Editing an antibody Fv against a DUF4160 protein

The target was a DUF4160 domain-containing protein from Flavobacteriaceae, possibly just one domain of it: MPTLLKKNGFRYFFYSNEHLPKHIHVEGKGGEAKIELDSLTLINAFNLKKKDLTVIIKTVTNQRFFFIRKWDEFYSI

The starting Fv, numbered sequentially along each chain: VH: QVQLQQPGAEVVKPGASVRLSCKASGYTFTEYYINWVKQRPGQGLEWIGNIDPEDGETNHNEKFKSKATLTADTSSSTAYMQLSSLTSDDSAVYYCARLLDVLTDYYYWGQGTTLTVSS VL: DVQMTQSPASLSVSVGETVTITCRASENIYGFLAWYQQKQGKSPQLLVYAASKLAAGVPSRFSGSGSGTQYSLKINSLQSEDFGSYYCQHGNANSMTFGSGTKLEIK

In silico complex, binder last:
């Protein structure tokens, strides 16, 4: 479960085993989210305020290249 | 609509510092990074760095890390870049821009500030 | 750090010709590439994002393509208003890189 980024009270990470499509897990402030990296689709979210979800989407959008590269590094070899 | 307003020109002396401004309007200022880009006369575009107005976090092109200090004032929706120890190599047009990754068309550029470093 | 090599540095072409400008990245950039046009004295304007998607209002004679490390901008049936400088750009929040530029001259 490597943490790839911590920002604004959230951590962005992968689990040890993941399935396509490429996605990022987010956890913090008592809530969680899962976002597909290719489309930025919010797969699910739990116990997050709208402001915090906006911040999470902003971060994933701006870090999308980094997360995709890390996914390939972790899972494609 | 989204606008990034910059002063048209600044003239300063070698060795001084200058603070360039970028006033944002037409969107929620804290929701987007502000990027700064340098272009010397007749030359290409060079990324300086950016700032996240939400928390003040900055990223820099290593070349500019000691030259440029980036700040944001959320109460006035204005981003600032301070350039220190000015030399003739700092004479350029400086753009601010609202850029995300390159997978979206959320691109807005200021008109640029022409900085002249002259004795 | 992703490095971008843009070519050619300049082109002299006639109206109506087809032009191709290329950018090569030092690593896979997964289509994270934009193309800009810049007229002298003006700020850059977005032409293409996500390697191949046209920005709003951009004429269909412009097209972007590529994947992995190699990307191209193509201009079909060049018009007189197309002269200027062209830049590729790769980046995200942590780092941005512009290609060195291509000056397109009409002759």
């Amino acid at each position: 479960m490597p943490t790839l980024l911590k920002k604004n009270g959230f951590r962005y990470f992968f689990y040890s085993n993941e399935h396509l499509p490429k996605h990022i897990h987010v956890e913090g402030k008592g809530g969680e989210a899962k976002i597909e990296l290719d489309s930025l689709t919010l797969i699910n979210a739990f116990n997050l305020k709208k402001k915090d979800l906006t911040v999470i989407i902003k971060t994933v959008t701006n870090q999308r290249f980094f997360f995709i590269r890390k996914w390939d590094e972790f899972y494609s070899i | 609509q989204v606008q990034l307003q910059q002063p048209g020109a600044e003239v300063v002396k070698p060795g001084a510092s200058v603070r360039l401004s970028c006033k944002a309007s037409g969107y929620t200022f804290t929701e987007y990074y502000i990027n700064w880009v340098k272009q010397r006369p007749g030359q290409g575009l060079e990324w300086i760095g950016n700032i996240d107005p939400e928390d003040g976090e900055t990223n820099h092109n290593e070349k500019f890390k000691s030259k440029a200090t980036l700040t944001a004032d959320t109460s006035s929706s204005t981003a600032y870049m301070q350039l220190s120890s000015l030399t003739s190599d700092d004479s350029a047009v400086y753009y601010c821009a609202r850029l995300l990754d390159v997978l979206t068309d959320y691109y807005y550029w200021g008109q640029g500030t022409t900085l002249t470093v002259s004795s | 750090d992703v490095q971008m090599t843009q070519s050619p540095a300049s082109l002299s072409v006639s109206v109506g010709e087809t032009v191709t400008i290329t950018c090569r990245a030092s690593e896979n950039i997964y289509g994270f590439l934009a193309w800009y046009q810049q007229k002298q004295g003006k700020s850059p304007q977005l032409l293409v994002y996500a390697a191949s998607k046209l920005a709003a209002g951009v004429p269909s004679r412009f097209s972007g393509s590529g994947s992995g490390t190699q990307y191209s901008l193509k201009i079909n049936s060049l018009q007189s208003e197309d002269f200027g400088s062209y830049y590729c750009q790769h980046g995200n929040a942590n780092s941005m890189t512009f290609g060195s530029g291509t000056k397109l001259e009409i002759k």

All structures and binding changes here came from computer predictions, and none was measured in the lab.

The first mutant combined VH D55N, VH L100F and VL Y30F. VH Asp55 had formed a salt bridge with target Lys7 and a hydrogen bond with Asn8, while VH Leu100 grazed target Thr61 and Asn62. VL Tyr30 had rested against target Phe65, Ile68, Arg69 and Asp72, hydrogen bonding to Asp72. The predicted effect on affinity was detrimental. No reliable pose emerged, but losing a negative charge and a hydroxyl may have weakened two separate polar contacts.

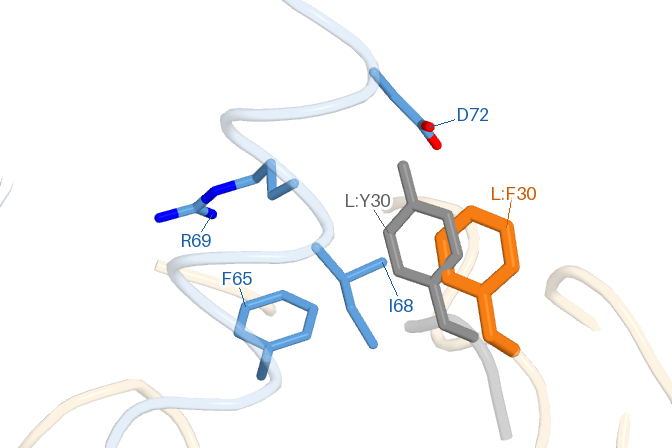
VL Y30F overlaid on the earlier pose by target Phe65, Ile68, Arg69 and Asp72, with the old side chain gray, the new one orange and target residues blue. In every panel, a dashed line is a polar contact in that particular model; only those that persist from model to model count as bonds in the text.

Next, VH D55P and VL Y30F were joined by VH Y33F in CDR-H1, where the tyrosine had leaned on target Lys58 and Asn62. Predicted binding trailed far behind that of the working design, the best so far. The pose was again uncertain. Proline cannot form a salt bridge and restricts the backbone, though either lost hydroxyl could also have mattered.

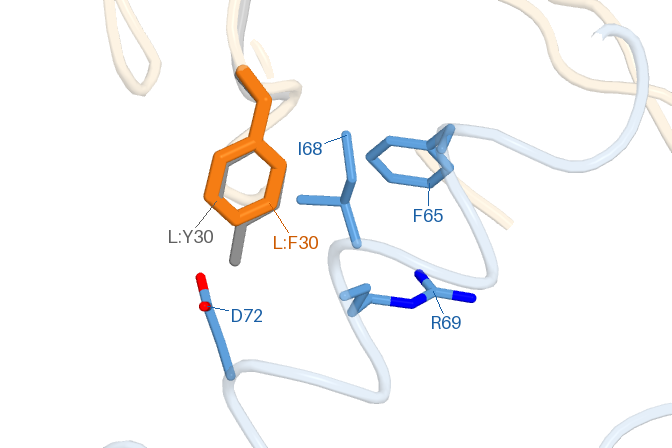
VL Y30F overlaid on the earlier pose by target Phe65, Ile68, Arg69 and Asp72.

Another mutant carried VH E54Y, L100Y and Y107G. Glu54, in CDR-H2, had only brushed target Asn8, Lys51 and Lys58. In CDR-H3, Leu100 had skimmed the target and Tyr107 had no stable contact. Set against the working design, this mutant was predicted to be superior, and all three edits were kept. VH Tyr54 settled against target Asn8 and Val55, VH Tyr100 against Thr61 and Asn62, and VH Glu57 gained packing with Lys7. The broad rings probably filled loose parts of the interface, although no single edit could be credited.

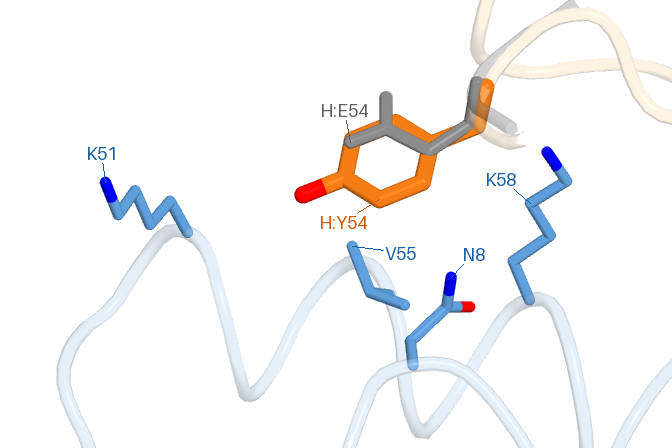
VH E54Y beside target Asn8, Lys51, Val55 and Lys58.

VL H90V replaced a CDR-L3 histidine that had pressed against target Phe65. The edit yielded a much looser predicted binder, with no dependable pose. Histidine's compact, polar ring may have suited both the neighboring phenylalanine and the shape of its own loop.

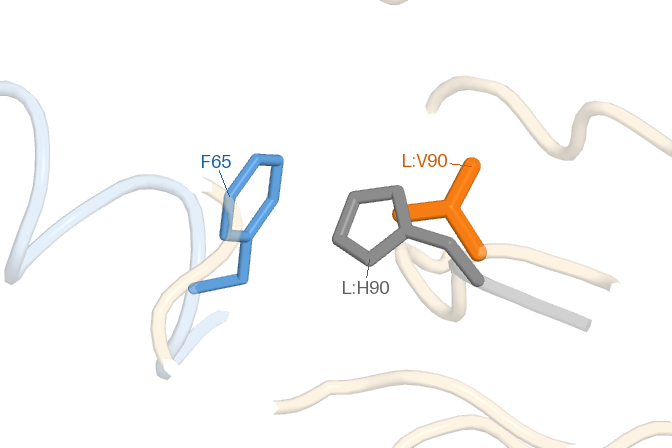
VL H90V beside target Phe65.

VL I29Y and F32N changed CDR-L1 in two places. Ile29 had touched target Phe65, and Phe32 had lain across target Arg64, Phe65 and Ile68. The expected effect on affinity was strongly detrimental, and the complex could not be modelled with confidence. Adding bulk at one site while removing it at the other may have distorted the pocket for Phe65.

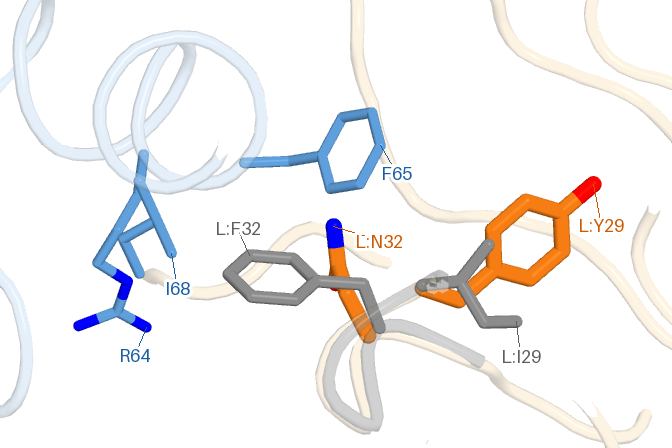
VL F32N and I29Y overlaid on the earlier pose by target Arg64, Phe65 and Ile68.

VH L99M altered a residue at the base of CDR-H3 that had no lasting contact with the target. Predicted binding resembled that of the working design, so leucine stayed. Methionine made no steady contact either, consistent with an even trade of similar hydrophobic side chains.

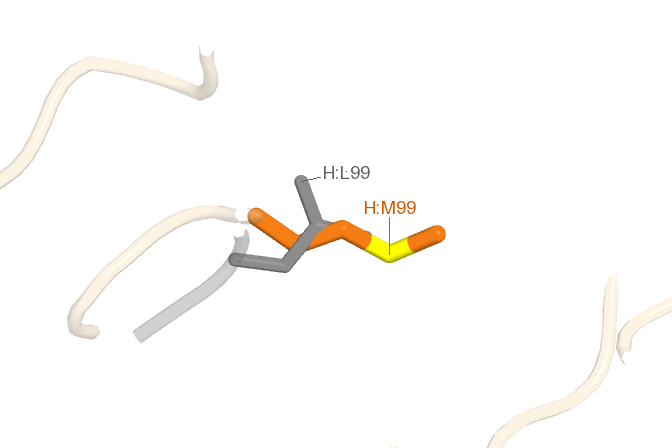
VH L99M, with no target residue close enough to draw.

VH D55Y, VL N28F and VL H90W introduced three large rings. They replaced the aspartate paired with target Lys7 and Asn8, an asparagine at the fringe of target Phe65, and the histidine against that same phenylalanine. Compared with the working design, computed binding was far inferior. Without a trustworthy pose, the lost salt bridge and crowding around Phe65 were both plausible causes.

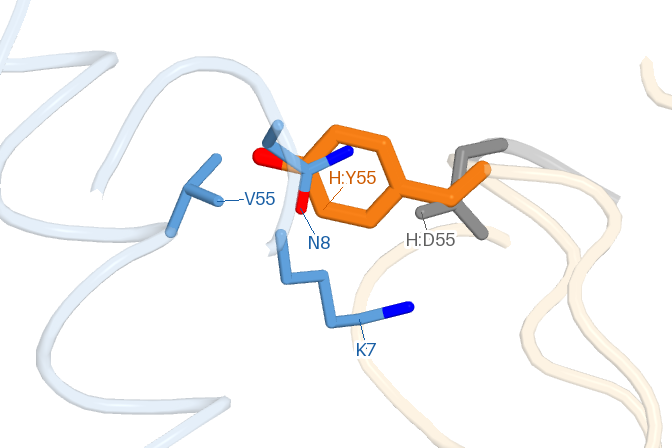
VH D55Y overlaid on the earlier pose by target Lys7, Asn8 and Val55.

VL F32L, on its own, removed the ring spanning target Arg64, Phe65 and Ile68. It yielded a far looser predicted binder with no settled pose. Leucine is also hydrophobic, so greasiness alone was apparently not enough at this position in this design.

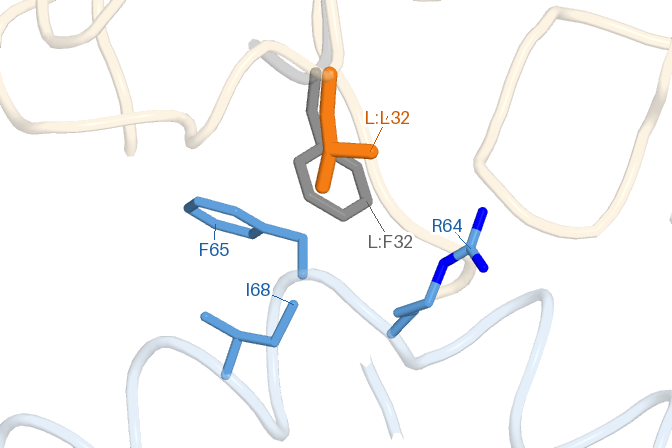
VL F32L overlaid on the earlier pose by target Arg64, Phe65 and Ile68.

The next mutant combined VH T30H, VH D55E and VL Y30L. VH Thr30 had hydrogen bonded through its backbone to target Lys58, VH Asp55 had held target Lys7 and Asn8, and VL Tyr30 had covered the helix face from target Phe65 to Asp72. The predicted effect on affinity was severely detrimental, leaving the pose unresolved. Glutamate kept the charge but lengthened its reach, and leucine offered neither ring nor hydroxyl. Any of the edits could have contributed.

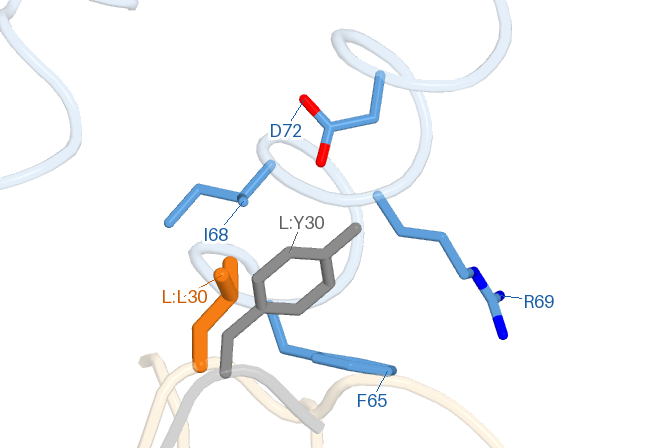
VL Y30L overlaid on the earlier pose by target Phe65, Ile68, Arg69 and Asp72.

VL F32E put an acid in place of the phenylalanine resting on target Arg64, Phe65 and Ile68. Modelled binding fell far short of the working design's, and no convincing pose was found. Glutamate might in principle pair with Arg64, but placing a charge beside two hydrophobic side chains probably cost more than it returned.

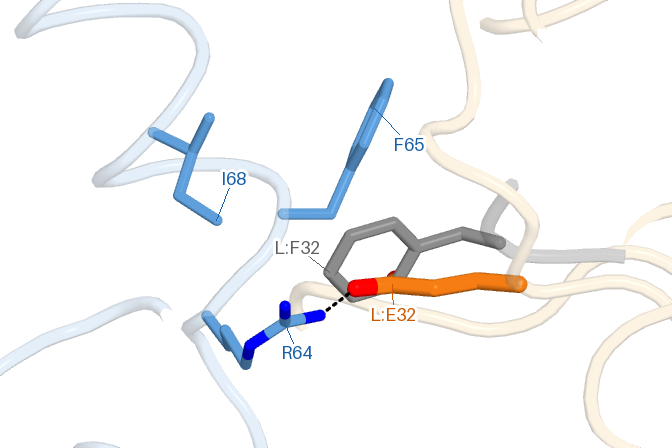
VL F32E beside target Arg64, Phe65 and Ile68.

VH V102P and VL N92D edited both CDR3 loops. VH Val102 had made no consistent target contact, while VL Asn92 had sat against target Phe65. Against the working design, predicted binding was superior, and both edits were carried forward. VL Asp92 kept its packing and added a hydrogen bond to the backbone of target Phe66, a natural role for a carboxylate facing an amide NH. VH Pro102 had no steady contact but may have stiffened CDR-H3. The edits were not tested separately.

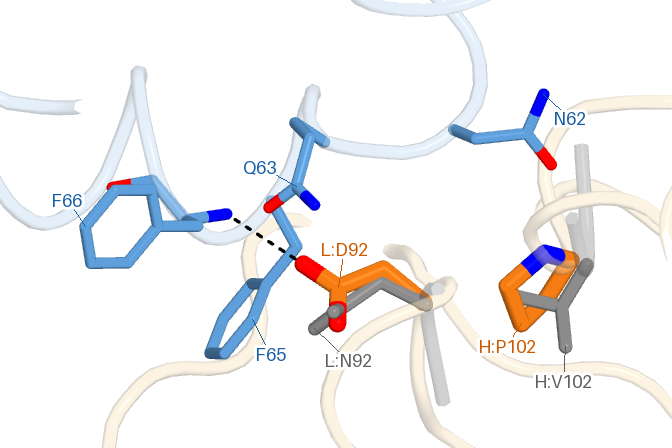
VL N92D and VH V102P with target Asn62, Gln63, Phe65 and Phe66.

VL F32T was tried in this updated design, where Phe32 still spanned target Arg64, Phe65 and Ile68. It yielded a predicted binder roughly equivalent to the working design and was not adopted. Of those three residues, VL Thr32 packed only with Phe65. VH Pro102 gained contact with target Thr61, and VH Leu103 lost Arg64. The contacts did not explain why threonine was tolerated when earlier replacements were not; the two newly adopted edits may have made the ring less necessary.

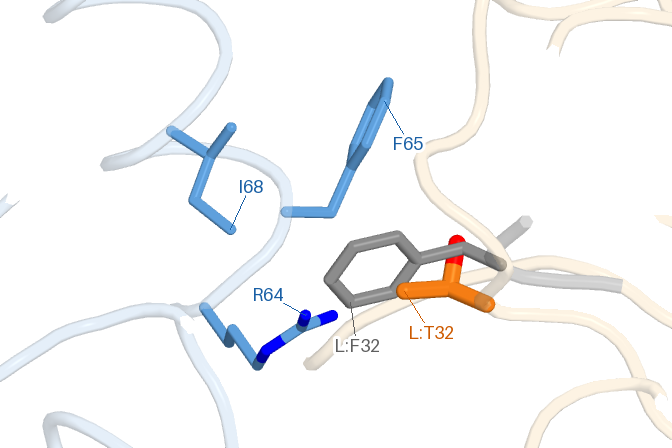
VL F32T beside target Arg64, Phe65 and Ile68.

VH Y100M and VL Y30N replaced two tyrosines, the first now resting on target Thr61 and the second on target Phe65, Ile68, Arg69 and Asp72. The expected effect on affinity was detrimental. VH Met100 kept the Thr61 contact and VH Tyr54 gained target Lys51, but VL Asn30 merely grazed Ile68 and Asp72, without the hydrogen bond. That uncovered helix face was the likelier cause.

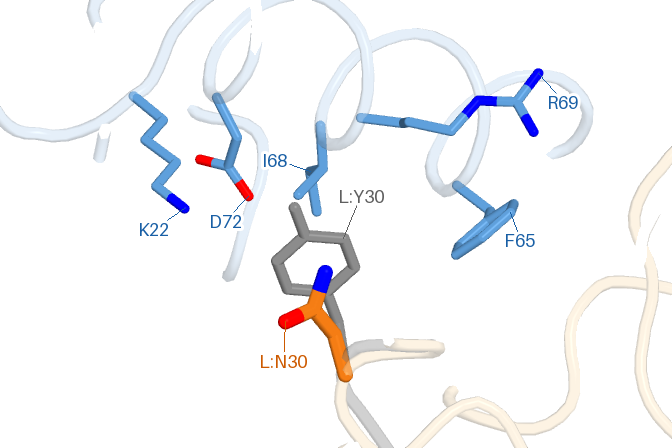
VL Y30N with target Lys22, Phe65, Ile68, Arg69 and Asp72.

VH L99R lengthened and charged a side chain that by now just brushed target Asn62. Predicted binding surpassed that of the working design, and the edit was kept. VH Arg99 itself only skimmed target Thr61 and Asn62. Elsewhere in VH, Tyr54 gained packing with target Lys51, Pro102 with Thr61 and Leu103 with Leu40, while Tyr33 lost its packing with Lys58 and Tyr100 with Thr61. The benefit seemed indirect, perhaps a resettling of the loops that methionine had not produced.

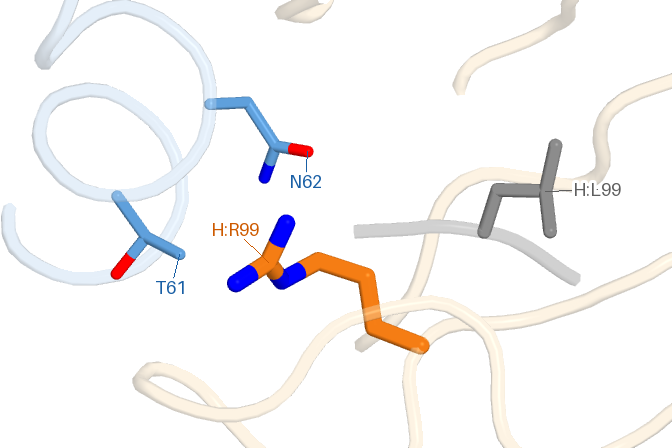
VH L99R beside target Thr61 and Asn62.

VL G91R added a long side chain to CDR-L3, where glycine had made no regular target contact. Set beside the working design, its computed binding was far inferior. VL Arg91 only grazed target Asn62 and Phe65, and its neighbors lost their hydrogen bonds: VL Asp92 to target Phe66, Ala93 to Asn62, and Asn94 to Gln63. New contacts from VH Tyr33 and VL Ala93 did not compensate. Glycine's small size or flexibility probably let this loop sit properly against the helix.

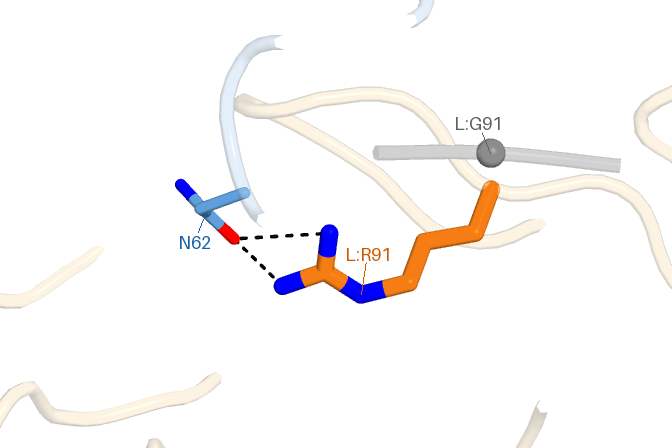
VL G91R beside target Asn62.

VL G91R was then paired with VH E31D, which shortened a CDR-H1 glutamate lying at the edge of target Thr54 and Lys58. The pair yielded a looser predicted binder than the working design, though the drop was smaller than with G91R alone. VH Asp31 packed against target Thr54, VL Arg91 hydrogen bonded to Asn62, and VL Ala93 kept its backbone bond. E31D may therefore have softened the damage, but the hydrogen bonds from VL Asp92 and Asn94 were still missing.

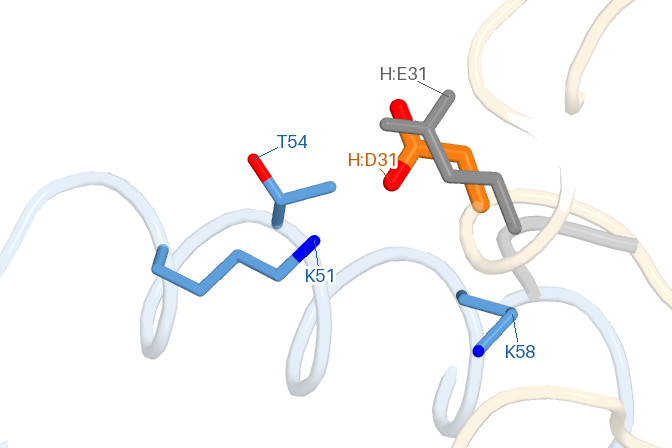
VH E31D beside target Lys51, Thr54 and Lys58.

VH Y32F removed the hydroxyl from a CDR-H1 tyrosine in slight contact with target Lys58. No appreciable effect on affinity was expected, and tyrosine stayed. Phenylalanine touched Lys58 just as lightly, suggesting that the hydroxyl contributed little.

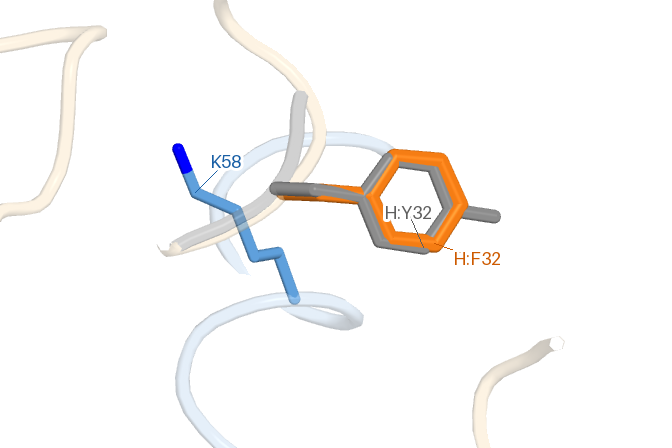
VH Y32F beside target Lys58.

VH D52Y came with VH R99Q. Asp52 had formed salt bridges with both target Lys7 and Lys58, while Arg99 had skimmed target Thr61 and Asn62. Predicted binding lagged far behind that of the working design. VH Tyr52 packed against Lys7, and hydrogen bonds appeared from VH Gln99 to Asn62 and VH Tyr33 to Lys7. However, both of Asp52's salt bridges were gone, along with the VH Thr30 bond to Lys58 and VH Glu57's packing on Lys7. Losing the charge between two lysines probably hurt, although giving up Arg99 may have too.

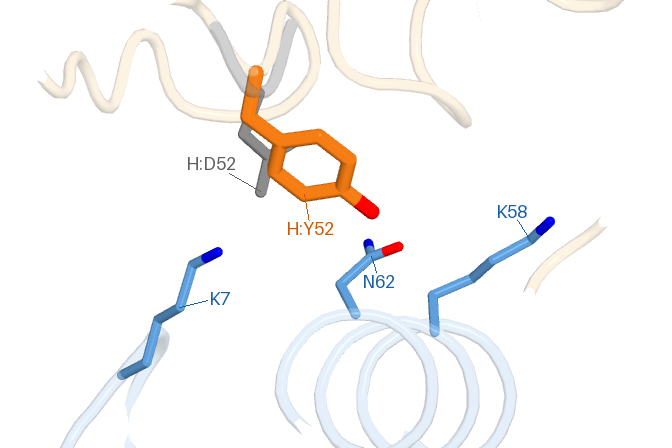
VH D52Y beside target Lys7, Lys58 and Asn62.

The best design overall carried VH E54Y, L99R, L100Y, V102P and Y107G with VL N92D. It had a confidently modelled interface and was predicted to bind far better than the starting Fv.

Its sequence was: VH: QVQLQQPGAEVVKPGASVRLSCKASGYTFTEYYINWVKQRPGQGLEWIGNIDPYDGETNHNEKFKSKATLTADTSSSTAYMQLSSLTSDDSAVYYCARRYDPLTDYGYWGQGTTLTVSS VL: DVQMTQSPASLSVSVGETVTITCRASENIYGFLAWYQQKQGKSPQLLVYAASKLAAGVPSRFSGSGSGTQYSLKINSLQSEDFGSYYCQHGDANSMTFGSGTKLEIK

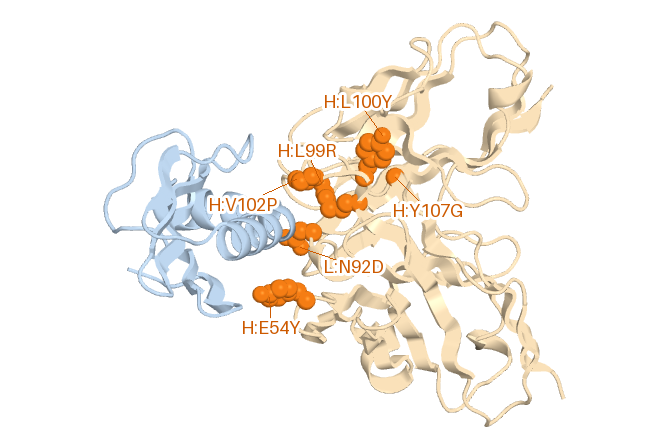
The final complex, with the target pale blue, the binder pale orange and side chains that differ from the start as orange spheres.

The predictions favored a binder that enclosed target Phe65, here with VL Val2, Ile29, Tyr30, Phe32, His90 and Asp92. Tyrosine suited VL 30, covering the helix and hydrogen bonding to target Asp72, while VL Glu27 paired with Arg69. Histidine was preferred at VL 90. Phenylalanine was the safest choice at VL 32, although threonine was tolerated in a later design. Glycine at VL 91 and aspartate at VL 92 went with a run of CDR-L3 hydrogen bonds to target Asn62, Gln63 and Phe66.

On the VH side, the predictions favored acids at 52, 55 and 57 around target Lys7 and Lys58, with tyrosine at 54 against Asn8, Lys51 and Val55. In CDR-H3, they favored arginine at 99, alongside Pro102 on target Thr61 and Leu103 on Leu40 and Arg64. They argued against arginine at VL 91, valine at VL 90, and leucine or glutamate at VL 32. Every mutant that replaced VH Asp52, VH Asp55 or VL Tyr30 was also predicted to bind less well, though always alongside other edits.